# A nanobody against an Imm51 family immunity protein

The target was an Imm51 family immunity protein from uncultured Oscillibacter sp., possibly a single domain of it.

Target sequence: MADYVSVVTHNNEVDISLVASDPKVLALGGKLGALCPEAYMNGYNWDALLRCYLEKNPPDILEGLDPDPEADTYTAHWPLTPESEARAKRFEEIIRSLVEHEEELCRIVREEGGEIEWD

Starting nanobody, numbered sequentially like the target: QVQLQESGGGLVQAGGSLRLSCAASGSTFPIYQMGWYRQAPGKQREFVAISIIKRIKYAGSVKGRFTISRDNAKNTVYLQMNSLEPEDTAVYYCNVGDGEGFYWGQGTQVTVSA

This is the structural model for those sequences.
Amino acid sequence: MADYVSVVTHNNEVDISLVASDPKVLALGGKLGALCPEAYMNGYNWDALLRCYLEKNPPDILEGLDPDPEADTYTAHWPLTPESEARAKRFEEIIRSLVEHEEELCRIVREEGGEIEWD
Amino acid sequence: QVQLQESGGGLVQAGGSLRLSCAASGSTFPIYQMGWYRQAPGKQREFVAISIIKRIKYAGSVKGRFTISRDNAKNTVYLQMNSLEPEDTAVYYCNVGDGEGFYWGQGTQVTVSA
Repeated sequence: MADYVSVVTHNNEVDISLVASDPKVLALGGKLGALCPEAYMNGYNWDALLRCYLEKNPPDILEGLDPDPEADTYTAHWPLTPESEARAKRFEEIIRSLVEHEEELCRIVREEGGEIEWD
Repeated sequence: QVQLQESGGGLVQAGGSLRLSCAASGSTFPIYQMGWYRQAPGKQREFVAISIIKRIKYAGSVKGRFTISRDNAKNTVYLQMNSLEPEDTAVYYCNVGDGEGFYWGQGTQVTVSA
């Protein structure tokens, strides 16, 4: 069964992806969109929301992160190092927690959705 | 439920032009996102252009040569491809988002001969 969040290594990079079209993620996206009309929760919107979260809840994940979102998938990567592998694993755990325990994202979108640069 | 009909592909000589079309039907929700990706043999699928509400984005390799546009009354997106080069040869895929999901077309072949 495919996982909605994953970390892979190739071409001297560590890549992380969140599949916005996965049924569980899409259902959460629908809830977020009900709270904020601009939150269509495509790959670009996920990039914006995750950045907003990480800026207020660091563990240094944003350092060296190069986002490359797509229409229906959020992707991002770092150059491959032991440090970036650890960051990627931590980011994967954070994304899984946010999707599985949706209350924090709902709170952020409800309280701060008007201030997020969604596109 | 949402069905995508792509057309306009074909064979063209370098320097020529083609216009791709993708019509979406069966959505009961406003379509907020329509775009184009492409995949050349042996390569990963890559972004070409997308229209999200009023924003338009292009891949750097096609900026200035390709133009995306929409006819919202027909739920149709177009890709005008000018100054085509052999490296533009690929299967071009339509992508659509309508609030309930994201949908991909079956693809249309574009072949640019030297």

Plausible as they may be, all the structures and binding effects described here were computed, and none was measured.

## The nanobody's three CDR loops

Round 1 combined Y32→E in the nanobody's CDR1 with E100→P in CDR3, and predicted binding was reduced. The mutations traded an aromatic ring for an acid and stiffened a loop with proline. Neither the starting design nor this variant could be placed reliably on the target, so no contact explained the result.

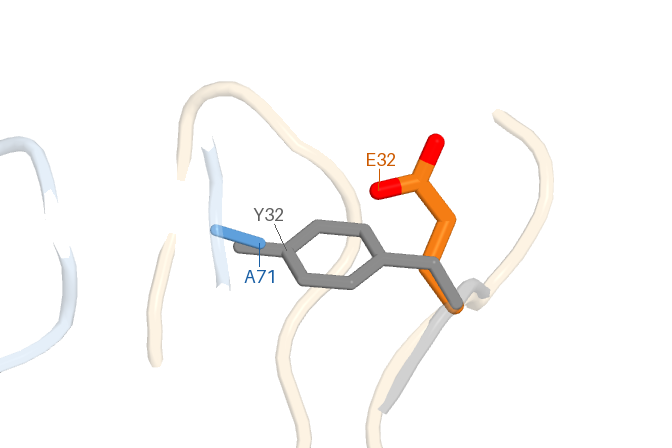
Y32→E near target A71, with the old binder laid onto the new pose; the old side chain is gray, the new one orange and the target's residues blue. The close-ups each come from a single predicted structure, whose polar contacts are dashed; the description keeps to bonds found in a majority of the models.

In round 2, K57→R in CDR2 left predicted binding essentially unchanged. The variant did have a credible pose, in which the arginine lay against the target's Y44 and hydrogen-bonded to the backbone of target D119. Arginine retains lysine's charge while offering more hydrogen-bond donors, but this brought no clear advantage, and K57 stayed.

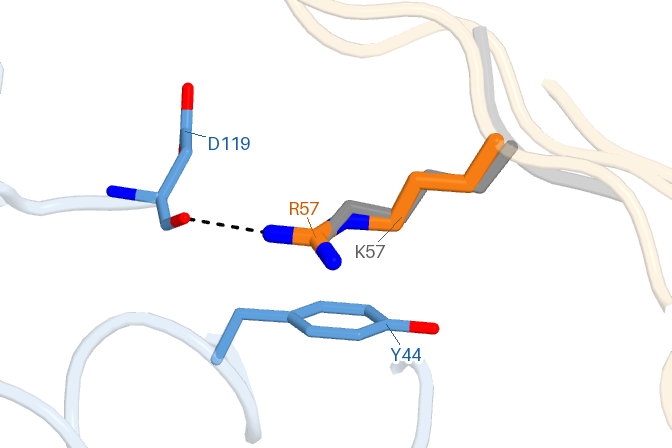
K57→R with target Y44 and D119.

Round 3 paired I53→V in CDR2 with F102→S in CDR3, and the variant was predicted to bind more weakly than the start. Both mutations removed hydrophobic surface, the second far more than the first. With the pose uncertain, neither could be tied to a lost contact.

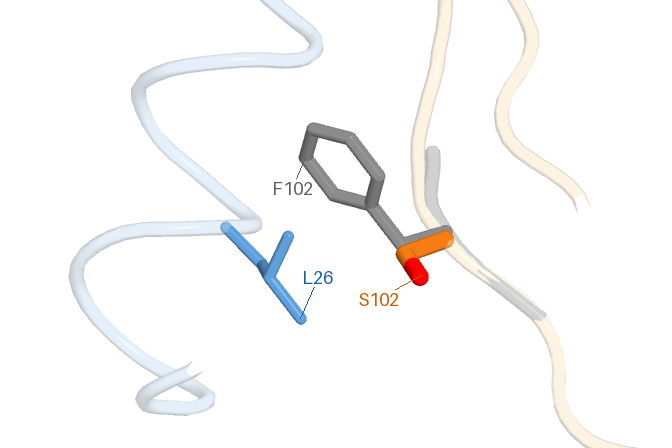
F102→S near target L26, with the old binder laid onto the new pose.

Y32→D and I53→F, made together in round 4, lowered predicted affinity. CDR1 received a short acid in place of a ring, and CDR2 a ring in place of a branched chain. No dependable pose emerged to show which mattered.

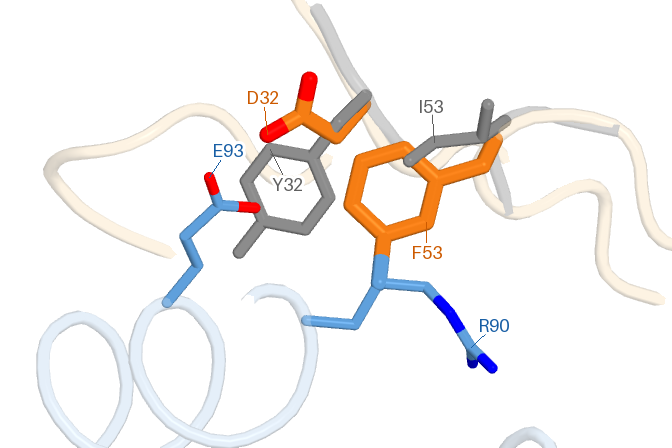
I53→F and Y32→D near target R90 and E93, with the old binder laid onto the new pose.

Round 5 introduced Y32→R and F102→L, a combination expected to hurt binding. Position 32 had now carried either charge without benefit, though always alongside another mutation. Leucine kept position 102 hydrophobic but lacked the flat aromatic face. The binding arrangement remained unresolved.

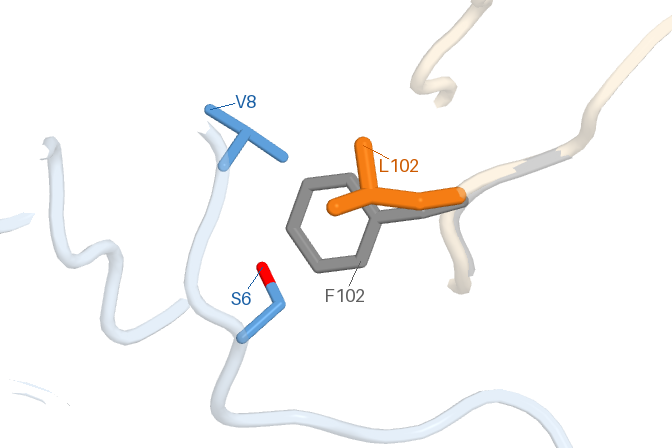
F102→L near target S6 and V8, with the old binder laid onto the new pose.

In round 6, Y32→L alone was predicted to weaken binding. Leucine removed the tyrosine's ring and hydroxyl without adding charge. There were no trustworthy contacts to account for the decline, and the start remained the best design so far.

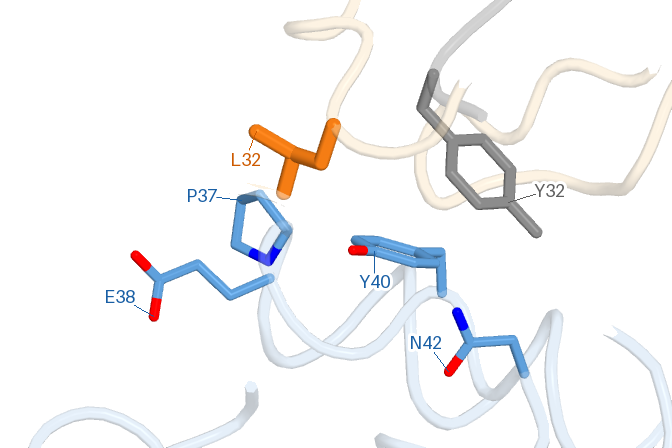
Y32→L with target P37, E38, Y40 and N42.

Round 7 made only F102→A, and predicted affinity was lower. Because alanine essentially deletes the ring, this suggested that the nanobody's phenylalanine contributed something, although the uncertain pose could not show what.

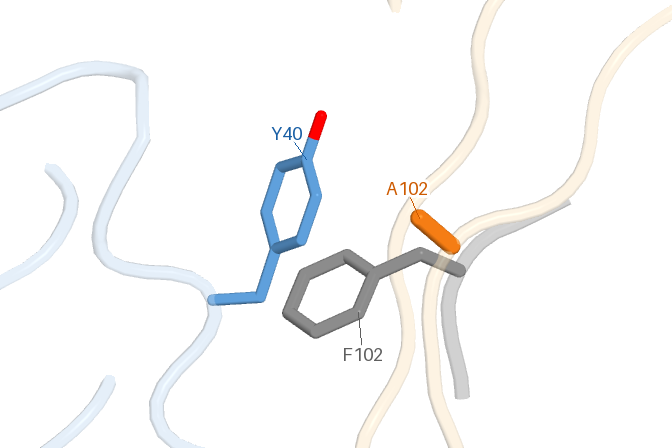
F102→A near target Y40, with the old binder laid onto the new pose.

With I50→R at the beginning of CDR2, round 8 reduced predicted binding. A compact hydrophobic side chain became a long, charged one, which is costly to bury without a partner. That explanation remained a guess, since the variant had no settled position on the target.

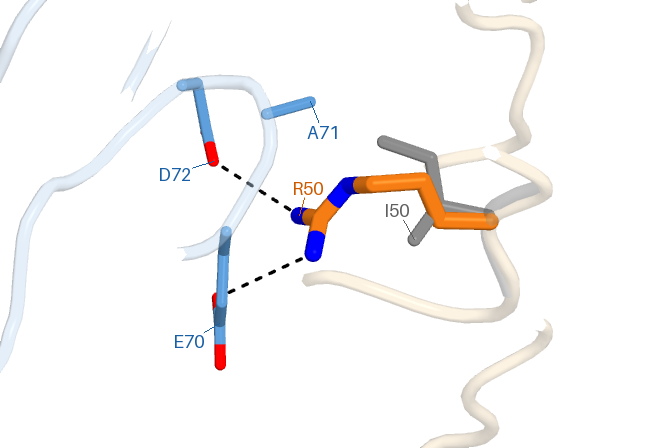
I50→R near target E70, A71 and D72, with the old binder laid onto the new pose.

Q33→E in CDR1, the mutation of round 9, was expected to hurt binding. Glutamate has nearly the shape of glutamine, but loses its side-chain hydrogen-bond donor and adds negative charge to a nanobody facing an already acidic target. Either difference might have mattered; no reliable pose distinguished them.

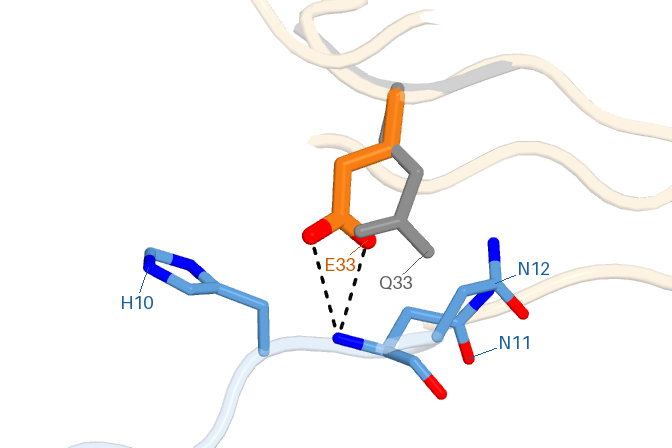
Q33→E near target H10, N11 and N12, with the old binder laid onto the new pose.

## CDR2, CDR3 and the surface around the target's Y40

Round 10 brought together I53→P in CDR2 and G99→Y in CDR3, and predicted binding was improved. The nanobody now adopted a well-defined pose, with both new residues resting against the target's loop residue Y40. Proline and tyrosine each offer a ring surface that suits an aromatic neighbor, and both substitutions restrict backbone motion. Their separate contributions could not be resolved, and the pair was carried forward in the new best design so far.

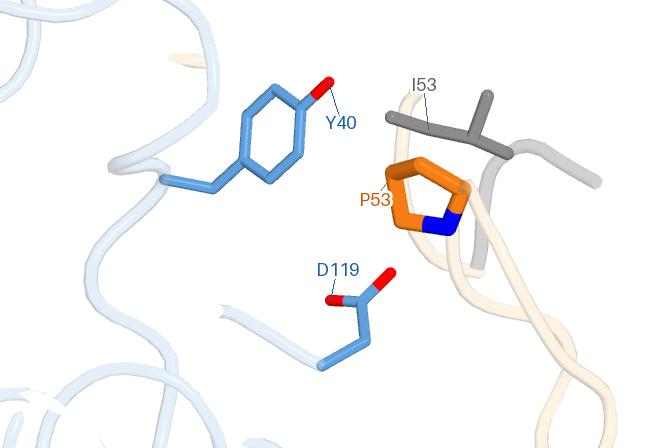
I53→P with target Y40 and D119.

In round 11, E100→A in CDR3 made no appreciable difference to predicted binding. The glutamate had only grazed L26, in a helix of the target, and alanine did the same. Its charge and length apparently contributed little at this marginal contact. E100 was retained.

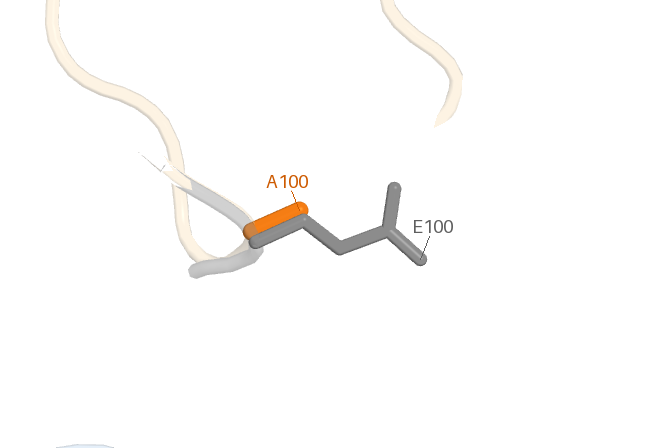
E100→A, with no target residue close enough to be drawn.

Round 12 changed neighboring CDR2 residues, P53→L and K54→R, and predicted affinity was much lower. Beforehand, P53 had met the target's Y40, while K54 formed a salt bridge with target E38, lay along D119 and hydrogen-bonded to it through its own backbone. Afterward, the pose was no longer reliable. Losing proline's constraint may have reshaped the loop, or arginine's broader tip may have fitted poorly despite its conserved charge.

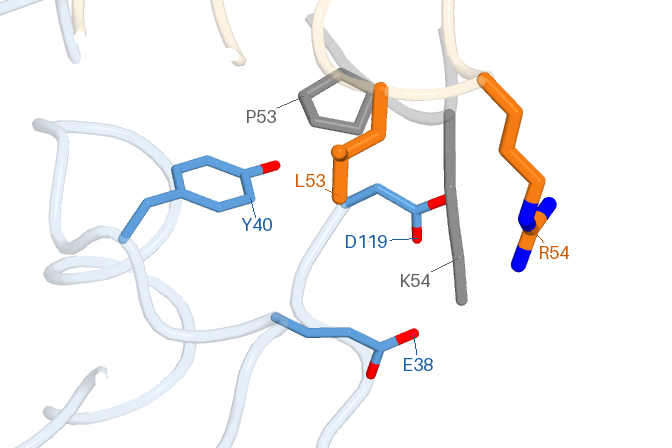
K54→R and P53→L with target E38, Y40 and D119.

P53→I and Y99→K in round 13 were predicted to weaken binding greatly. They removed both rings that round 10 had placed against the target's Y40, and the defined pose disappeared with them. This supported the importance of the pair without revealing which member mattered more.

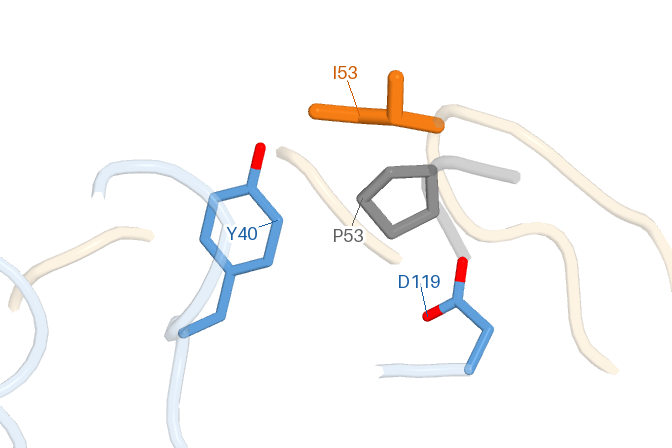
P53→I with target Y40 and D119.

Round 14 made the conservative CDR2 mutation I52→L, and the nanobody was predicted to bind more tightly. Both side chains touched the target's helical Y44 and its terminal D119, so the contact partners did not explain the gain. Leucine has the same volume as isoleucine but branches farther from the backbone, which may have allowed a more comfortable fit. L52 joined the best design so far.

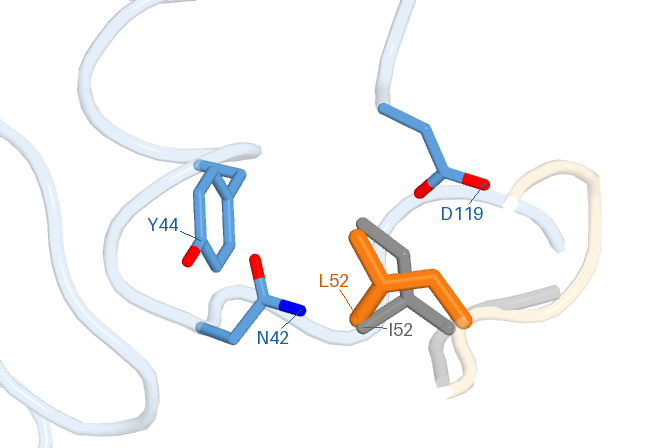
I52→L with target N42, Y44 and D119.

## CDR1, CDR3 and the target's surface from A20 to D72

In round 15, F102→D in CDR3 sharply reduced predicted binding. The phenylalanine had nestled among the target's A20, S21, L26, N42 and D72, whereas the aspartate variant could not be positioned with confidence. A small acid probably failed to cover that surface, and it would also have brought negative charge close to D72.

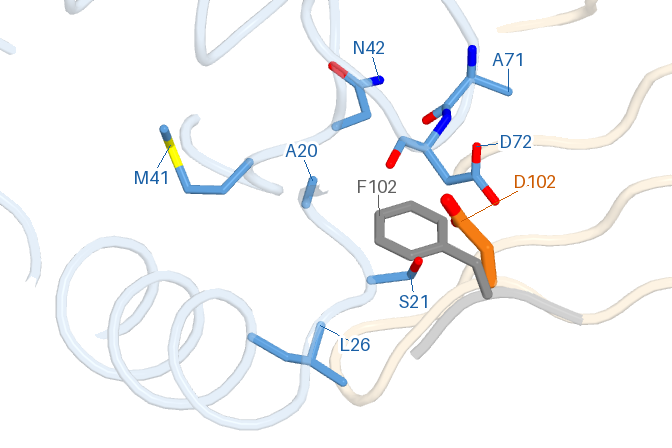
F102→D with target A20, S21, L26, M41, N42, A71 and D72, the variant laid onto the earlier design's pose.

Round 16 returned to Y32→L in CDR1, and predicted affinity was higher. The tyrosine had leaned on the target's Y40 and hydrogen-bonded to its backbone. Leucine gave up that bond but kept the nonpolar contact. Meanwhile, the nanobody's Q33 gained both a hydrogen bond and close contact with Y40, and its K57 gained a hydrogen bond to the backbone of target D119. The smaller residue may have let the surfaces settle together differently, and L32 was kept.

The same mutation had been expected to hurt in round 6, before P53, Y99 and L52 were present. Its value evidently depended on the surrounding interface, so a mutation rejected in a poorly positioned design can be worth revisiting.

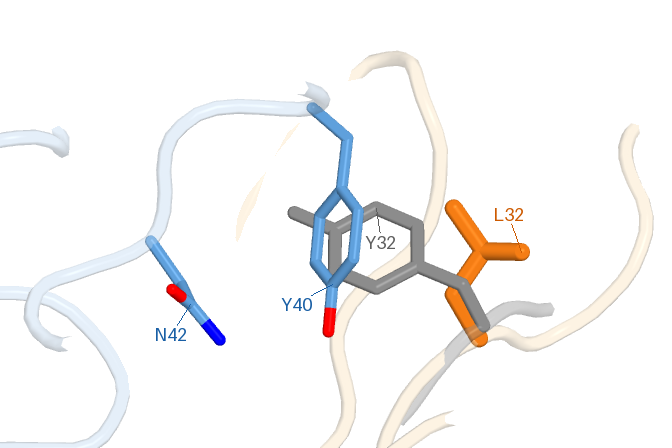
Y32→L with target Y40 and N42.

E100→W in CDR3, tested in round 17, was expected to hurt binding substantially. Tryptophan made no more than the glancing contact with target L26 that glutamate had made. Elsewhere, the nanobody's K57 lost its hydrogen bond to the D119 backbone, and F102 lost a contact it had been making with target Y40. Since alanine had been tolerated at position 100, bulk that disturbed the loop or the pose was a likelier cause than the missing charge.

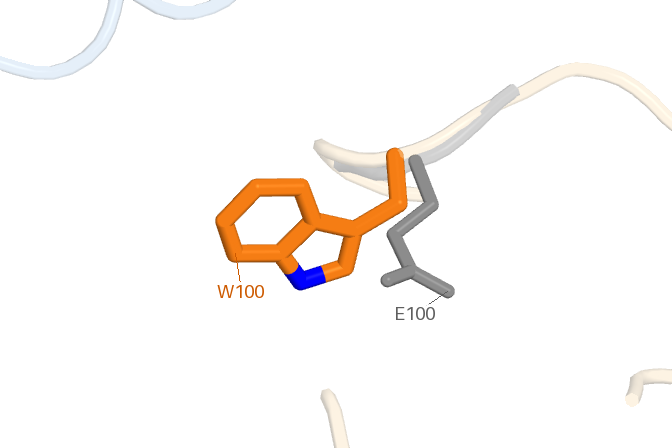
E100→W, with no target residue close enough to be drawn.

With F102→Y in round 18, the nanobody was predicted to bind far more weakly. The phenylalanine had been surrounded by the target's A20, S21, L26, Y40, N42 and D72, and adding just a hydroxyl left the pose in doubt. The site may have lacked room for that group, or a suitable hydrogen-bond partner. Aromatic character alone was apparently insufficient.

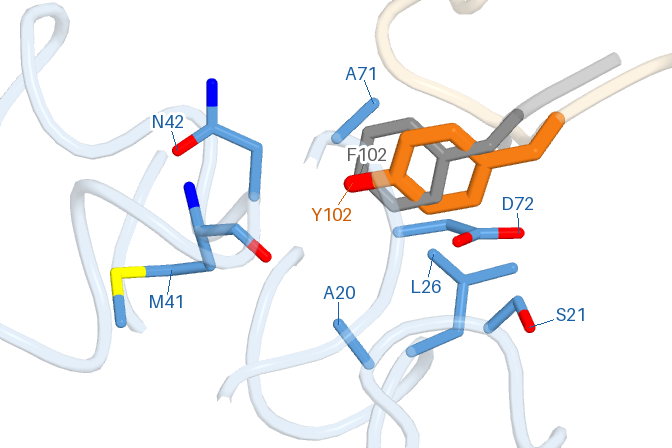
F102→Y with target A20, S21, L26, M41, N42, A71 and D72.

Round 19 combined L32→I in CDR1 with F102→A in CDR3, and predicted binding was greatly reduced. L32 had touched the target's Y40, and F102 had occupied the site beside it; the variant had no dependable pose. Removing the ring was the more obvious suspect, given round 7, but isoleucine's different branching could also have contributed.

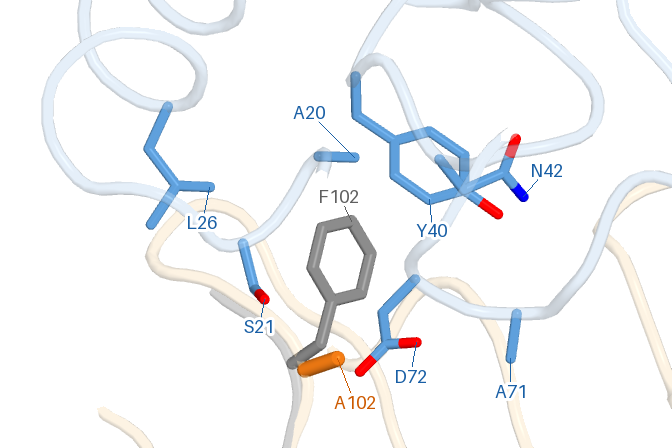
F102→A with target A20, S21, L26, Y40, N42, A71 and D72, the variant laid onto the earlier design's pose.

## The whole interface

The best design overall was the one from round 16, carrying Y32→L, I52→L, I53→P and G99→Y. Its predicted binding was greatly improved over the start, and its interface was modelled with confidence.

Final nanobody: QVQLQESGGGLVQAGGSLRLSCAASGSTFPILQMGWYRQAPGKQREFVAISLPKRIKYAGSVKGRFTISRDNAKNTVYLQMNSLEPEDTAVYYCNVGDYEGFYWGQGTQVTVSA

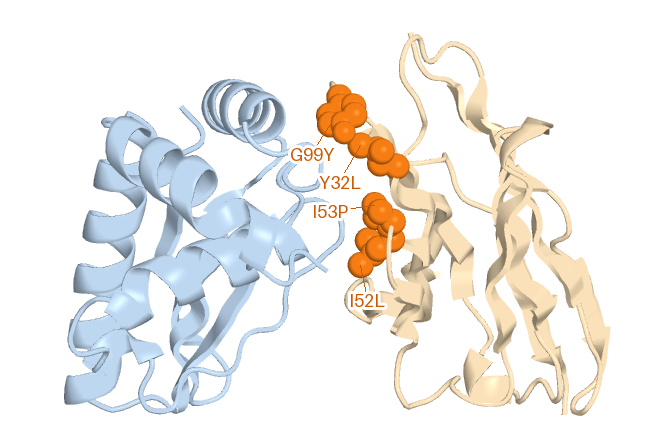
The final complex, with the target pale blue, the binder pale orange and the side chains that differ from the start shown as orange spheres.

The predictions favored a binder that gathered several side chains around the target's Y40. Leucine at nanobody position 32, proline at 53 and tyrosine at 99 all touched that residue, although the last two were only shown to help as a pair. Y99 also hydrogen-bonded to the backbone of target P37. The neutral amide of the nanobody's Q33 complemented this packing with hydrogen bonds to target Y40, N42 and the A71 backbone.

Beside this cluster, the predictions favored phenylalanine at nanobody position 102, spanning the target's A20, S21, L26, Y40, N42 and D72. Every variant that replaced it had lower predicted affinity, including the single mutations to alanine, aspartate and tyrosine.

Along CDR2, the favored design presented aliphatic I50 and L52 to the target's Y44, with positive residues toward its acidic loops. The nanobody's K54 paired with E38, R55 paired with E117, and K57 lay against Y44 while bonding to the D119 backbone. Framework residues Y37 and W104, together with N95 in CDR3, covered the target's E70 to D72. These last three positions and R55 were never varied, so only the modelled structure supported their roles.

The predictions tolerated arginine at nanobody position 57 and alanine at 100, without benefit. They argued against tryptophan at 100, arginine at 50, glutamate at 33, replacing P53 together with K54 or Y99, and above all giving up the plain phenyl ring at 102.